# Designing a minibinder against a putative bacterial zinc protease

The target is a protein from Pseudomonadota that contains a putative ATP-dependent zinc protease domain. Its binding site combines a face of β-strands with neighboring loops and the C-terminal tail.

Target sequence: MSKVKSKKTIGWKEWCSLDCIALPAIKGKVDTGAKTSAIHAFNIENFFIEDVEYVKFDIHPLQKNKRLKRSCIARIVERRMVSDSSGKKEKRIVIKSYLRMGDRKARIELTLANRDSMAFRMLIGRETLSQLKTIVDVSKSFLQGKKKRKEVLKAYRETKSIEFEII

The binder is an 80-residue miniprotein with three helices.

Starting design: DEEDEEDEEDEEMKKELVEEQKKDLSALLRQAARSKNVKKFLEYIDIIAIQLQQAAGDSAKEIKEAFADKYKAVKKRLKQ

Modelled complex:
Amino acid sequence: MSKVKSKKTIGWKEWCSLDCIALPAIKGKVDTGAKTSAIHAFNIENFFIEDVEYVKFDIHPLQKNKRLKRSCIARIVERRMVSDSSGKKEKRIVIKSYLRMGDRKARIELTLANRDSMAFRMLIGRETLSQLKTIVDVSKSFLQGKKKRKEVLKAYRETKSIEFEII
Amino acid sequence: DEEDEEDEEDEEMKKELVEEQKKDLSALLRQAARSKNVKKFLEYIDIIAIQLQQAAGDSAKEIKEAFADKYKAVKKRLKQ
Repeated sequence: MSKVKSKKTIGWKEWCSLDCIALPAIKGKVDTGAKTSAIHAFNIENFFIEDVEYVKFDIHPLQKNKRLKRSCIARIVERRMVSDSSGKKEKRIVIKSYLRMGDRKARIELTLANRDSMAFRMLIGRETLSQLKTIVDVSKSFLQGKKKRKEVLKAYRETKSIEFEII
Repeated sequence: DEEDEEDEEDEEMKKELVEEQKKDLSALLRQAARSKNVKKFLEYIDIIAIQLQQAAGDSAKEIKEAFADKYKAVKKRLKQ
């Protein structure tokens, strides 16, 4: 019989990392009403590298800091119809990324949502919660670890300072 | 241990994403070398390079060295 990994309790919001798009710290809110996780994006551009389609997008990864902007690129997996909070369907670009949350990690799907004023830049859907083998305590937050503002800003400064011409 | 096996599998999937981005970076450098829109492709190259370096961790220096000459050659096209 195969062993089943025990589920770990997380809070209704947690710090996450999306390493393959260079977002070392982003707050994710659990949204069990959504199947697929979402990330907020603006300035969305499509382009091709040979025959493969990609998306470039911008994000303000920290909720109260519009001066900190990051540009990200990922392959487009598909365009998927998803329901918004009003029940209306909208077609969203889907990408894959590598998520870390505490000691849990998974290759997840993310939809791109173009909304400038959302309080949380990332929503954690049911598929991601299942992949991470987690359950949610709605009365708790940051069970996988708290991050101080100084620590978060340092992480973003370090990603910005790494370029090709520095060896 | 079951957790160790899942960690090893997850790290392999992360390596696959990194290798995919290395191929993309190589292809973008080829496109930029022959494109009239060098500045736009350099912008994309810079974004992917930062992502690749962040994702690669300990391998980041080796990856940067592997692409450094091609990147510099493409960037010189912008100055000319």

All structures here are predicted, and every change in binding comes from a computational model's assessment of those interfaces, not from measurement. Each variant is built on and compared with the working design, the best one so far.

## Helices 1 and 2

The first variant pairs D7S with Q54F and is predicted to bind better. In helix 1, Ser7 gives up the salt bridge from Asp7 to the target's Lys105. In helix 2, Gln54 lay against the target's Ala22 and Thr159, whereas Phe54 covers Asp19, Ala22 and Pro24. An aromatic ring plausibly suits the nonpolar alanine and proline, though this variant cannot separate the two substitutions. Both enter the working design.

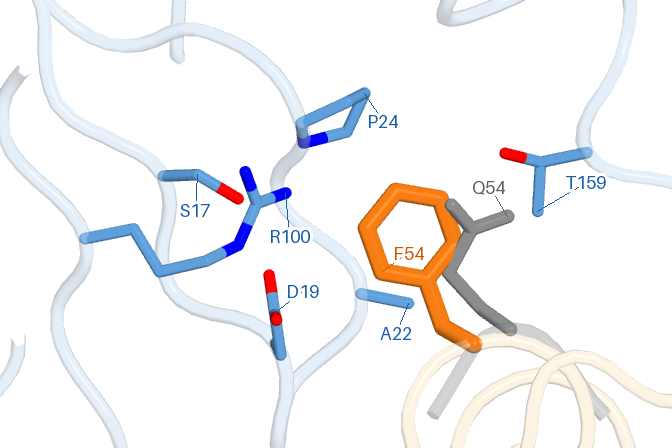
Q54F near target Asp19, Ala22, Pro24 and Thr159, with the old side chain gray, the new one orange and target residues blue. Each close-up shows one of several predicted models, with close polar atoms joined by dashes; some don't hold up in repeat predictions, and the text doesn't count them.

With M13D and Q51Y, computed binding goes down sharply. The model cannot place this binder reliably, so its new contacts are unknown. Met13 had rested on the target's Tyr98 and Arg107, while Gln51 hydrogen-bonded to the backbone of target Cys20 and Ile73. Aspartate offers little nonpolar surface, and tyrosine is unlikely to reproduce the amide's bridging bonds, so either could be responsible.

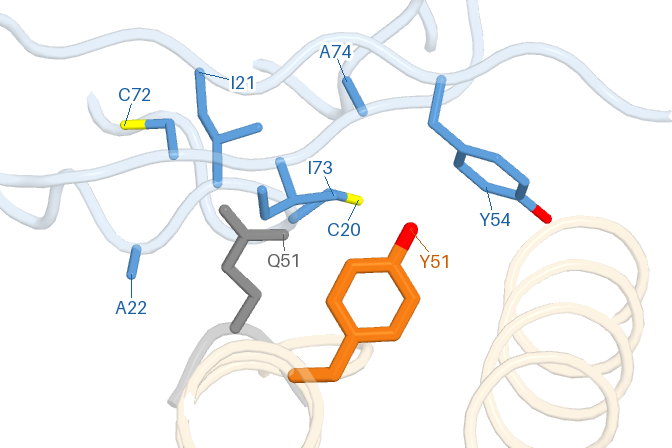
Q51Y beside target Cys20, Ile21 and Ile73.

## The edges of the interface

Combining E2Y and K64Q leaves computed binding about level. In the binder's N-terminal loop, Tyr2 loses the contact Glu2 made with target Lys3. In helix 3, Lys64 only grazed the target's tail, and Gln64 settles against its Ile162 and Ile167. The effects may be small or may cancel, and neither substitution is kept.

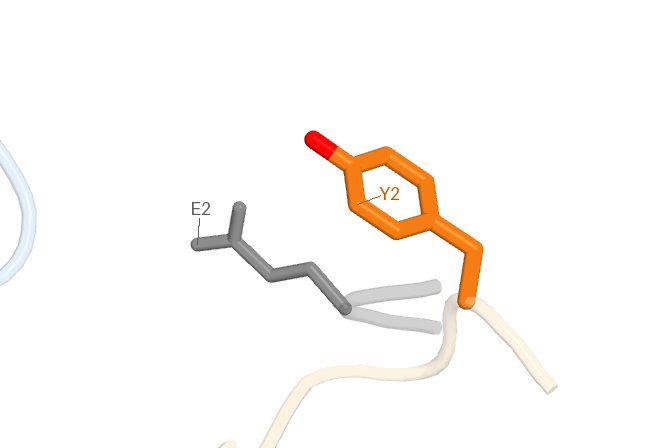
E2Y, with the old binder overlaid on the new pose and no target residue close enough to draw.

E2Q alone also makes no appreciable predicted difference and is set aside. Like tyrosine, glutamine lets go of target Lys3, which suggests that this contact contributes little.

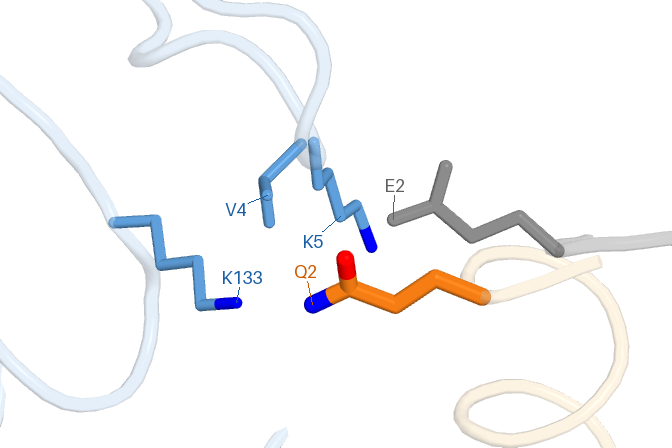
E2Q near target Val4, Lys5 and Lys133, with the old binder overlaid on the new pose.

F41V is predicted to diminish binding. Neither side chain at this helix 2 position steadily touches the target, so direct contacts do not explain the result. Elsewhere, binder Gln31 loses its hold on target Phe48 and Ile49. The larger ring may help position the helices, and Phe41 stays.

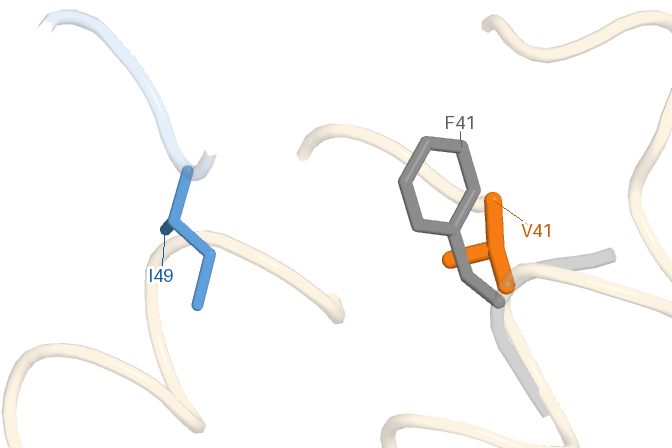
F41V with target Ile49.

The variant carrying E6Q and V74M gives a predicted loss. Neutralizing Glu6 in helix 1 removes its salt bridge to target Lys5. In helix 3, Val74 brushed target Phe164, while Met74 finds no lasting partner. The missing charge pair is a plausible but unisolated cause, and both substitutions are dropped.

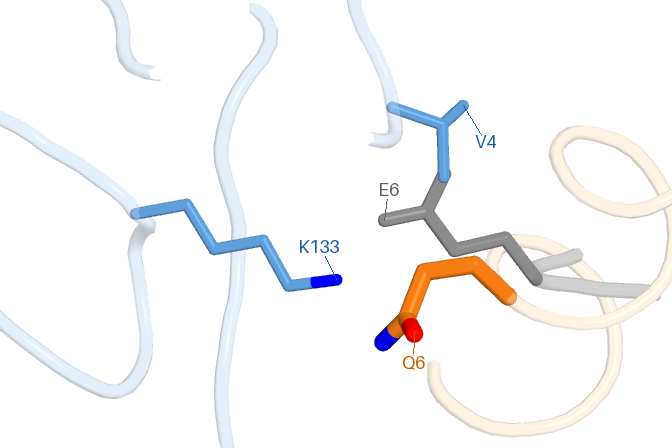
E6Q near target Val4 and Lys133, with the old binder overlaid on the new pose.

After L78F, computed binding is essentially unchanged. Leu78, near the end of helix 3, packed against the target's terminal Ile167, but the phenylalanine makes no stable contact. That interaction appears dispensable, and the working design stays as it is.

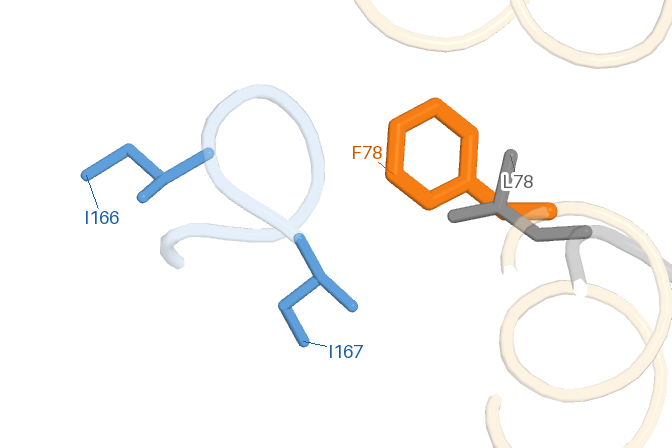
L78F beside target Ile166 and Ile167.

## The Cys20 loop and the strand face

A55Q is predicted to boost binding. Ala55 in helix 2 scarcely reached target Asp19, whereas the longer glutamine packs against both Asp19 and Cys20, probably filling unused space with a group that tolerates a polar neighbor. Helix 1 adjusts too: Asp10 and Glu20 gain hydrogen bonds to target Tyr98 and Arg75, respectively, while Gln21 and Gln31 lose theirs to the target backbone. Gln55 joins the working design.

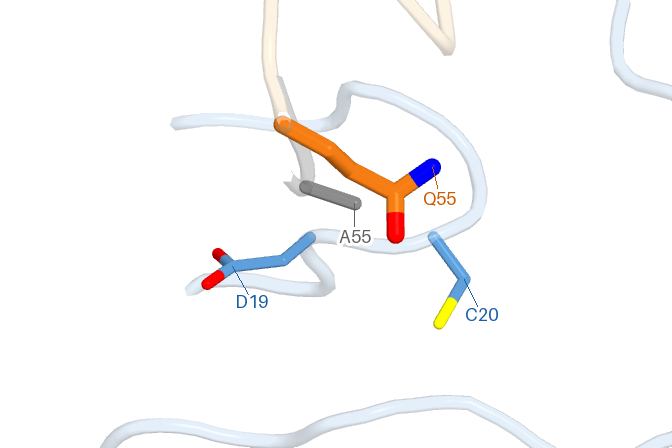
A55Q next to target Asp19 and Cys20.

Together, L28N and K40M bring a large predicted loss. Leu28 in helix 1 covered the target's Phe47 and Ile49, but polar Asn28 touches only Ile49. In helix 2, Met40 cannot maintain the salt bridge from Lys40 to target Glu45. The binder shifts, giving up some contacts with target Arg75 and Arg107. Weakening a hydrophobic patch and a nearby charge pair at once may unseat it, and the pair is discarded.

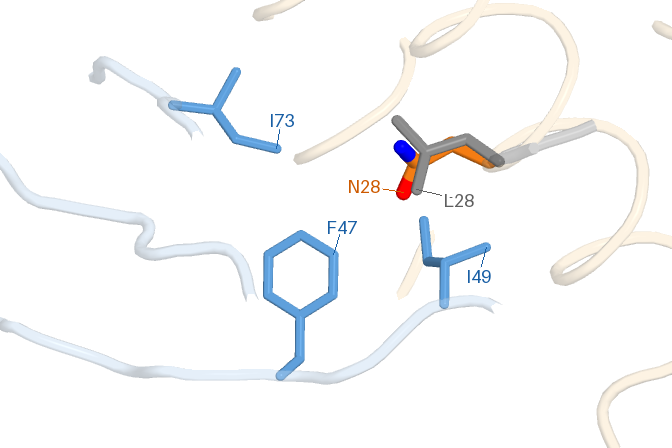
L28N facing target Phe47, Ile49 and Ile73.

The L17F variant is predicted to bind worse. Leu17 in helix 1 nestled among target Cys20, Tyr98 and Arg107, and phenylalanine retains only Cys20. Binder Glu20 also loses its salt bridge to Arg107. The rigid ring probably fits this space less well than branched leucine, which is retained.

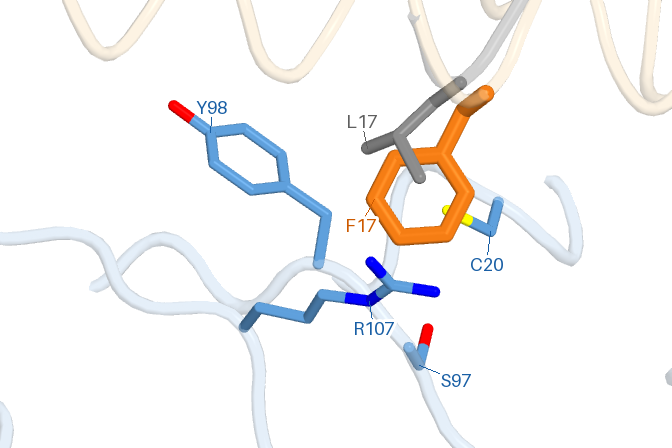
L17F among target Cys20, Tyr98 and Arg107.

L28F with K72E produces neither a predicted gain nor a loss. Phe28 keeps the leucine's contacts with target Phe47 and Ile49 and extends to Tyr54 and Ile73. In helix 3, Glu72 loses the contact Lys72 had with target Glu165, as expected for like charges, and the salt bridge from binder Lys40 also disappears. The strand face seems to have room for a ring, though any benefit may be offset. Neither substitution carries forward.

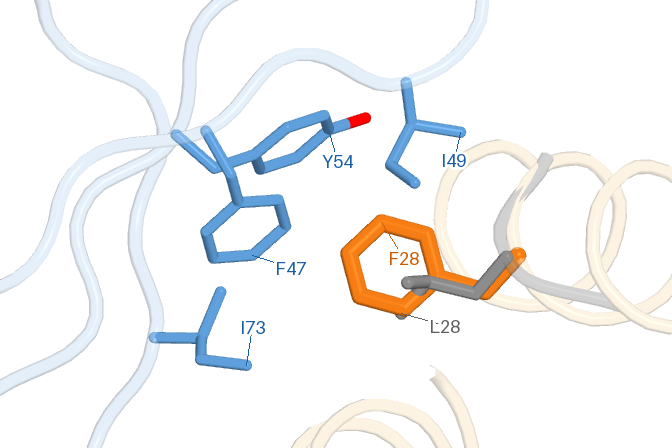
L28F against target Phe47, Ile49, Tyr54 and Ile73.

## Along the helices and the target's tail

Computed binding goes down with I50P. Ile50 packed on target Ser161; proline meets Ile162 instead, and binder Gln53 loses touch with Lys160 and Ser161 in the same tail. Proline lacks a backbone NH and probably distorts helix 2, so isoleucine remains.

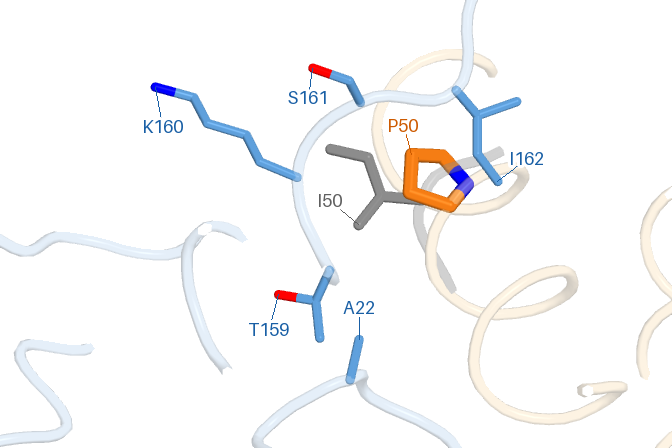
I50P near target Ser161 and Ile162.

I47G plus K64R is predicted to diminish binding. Ile47 in helix 2 lay across target Lys56, Ser71, Cys72 and Ile73, while glycine merely skims Ile73. Lys64, by now packed along the target's tail and hydrogen-bonded to the backbone of Glu163 and Ile166, gives way to an arginine touching only Ile162. Either loss could matter, as could glycine's tendency to loosen helices. Neither change is adopted.

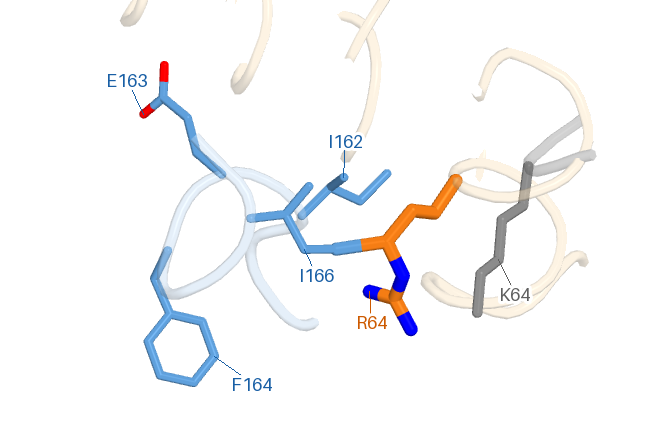
K64R alongside target Ile162, Glu163, Phe164 and Ile166.

A variant with E3L and K14H is predicted to bind worse. Loop position 3 has no persistent target contact before or after, and His14 in helix 1 loses only a glancing contact with target Tyr98. These local changes explain little, although binder Glu20 and Asp24 also loosen their grip on target Arg75. The working design is unchanged.

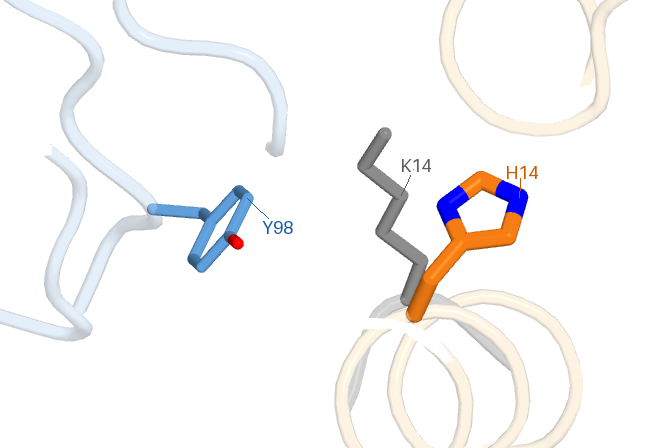
K14H near target Tyr98.

For F54R, the result is a predicted loss. Arginine leaves target Asp19 and Pro24 and lies against Ala22 and Thr159, just as the original glutamine did, forming no salt bridge with Asp19. This single substitution supports the inference that the patch prefers an aromatic ring to a long polar side chain. Phe54 stays.

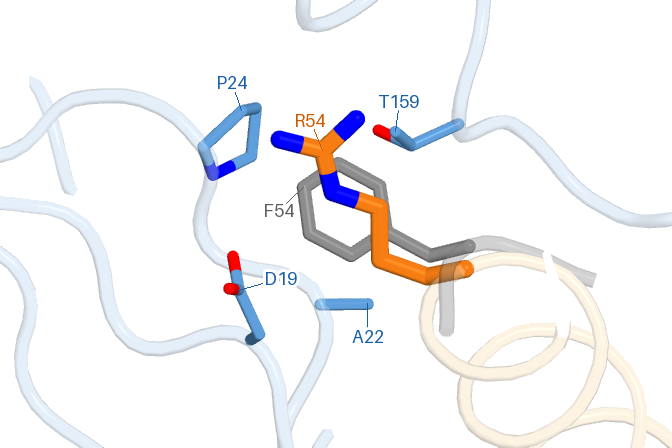
F54R with target Asp19, Ala22, Pro24 and Thr159.

## What the target asks of a binder

The best design overall carries D7S, Q54F and A55Q. It is predicted to bind far better than the starting design, with a confidently modelled interface.

Final design: DEEDEESEEDEEMKKELVEEQKKDLSALLRQAARSKNVKKFLEYIDIIAIQLQFQAGDSAKEIKEAFADKYKAVKKRLKQ

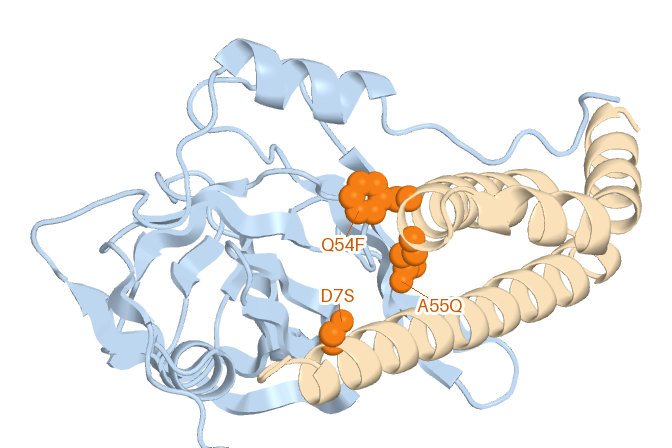
The final complex, with the target pale blue, the binder pale orange and side chains that differ from the start as orange spheres.

The predictions favor close packing on the target's loop from Asp19 to Pro24, with an aromatic ring at binder position 54 and glutamine over alanine at 55. Binder Gln51 bridges that loop and the strand face through hydrogen bonds to the target backbone. Leucine suits position 17, between target Cys20, Tyr98 and Arg107.

On the strand face, the modelled interface relies on hydrophobic side chains at binder positions 28, 44, 47 and 48 to cover target Phe47, Ile49 and Ile73, while helix 3 holds Ile162 and Phe164 of the tail. Complementary charges surround these patches: binder Glu6, Glu20 and Asp24 meet target Lys5, Arg107 and Arg75, and binder Arg30, Lys40 and Lys75 meet target Glu50, Glu45 and Glu165. None of these pairs is tested in isolation.

Binder positions 2 and 78 appear tolerant. The predictions argue against phenylalanine at 17, valine at 41, proline at 50 and arginine at 54. On the less certain evidence of paired substitutions, they also discourage stripping hydrophobic bulk from 13, 28 or 47, or putting tyrosine in place of Gln51.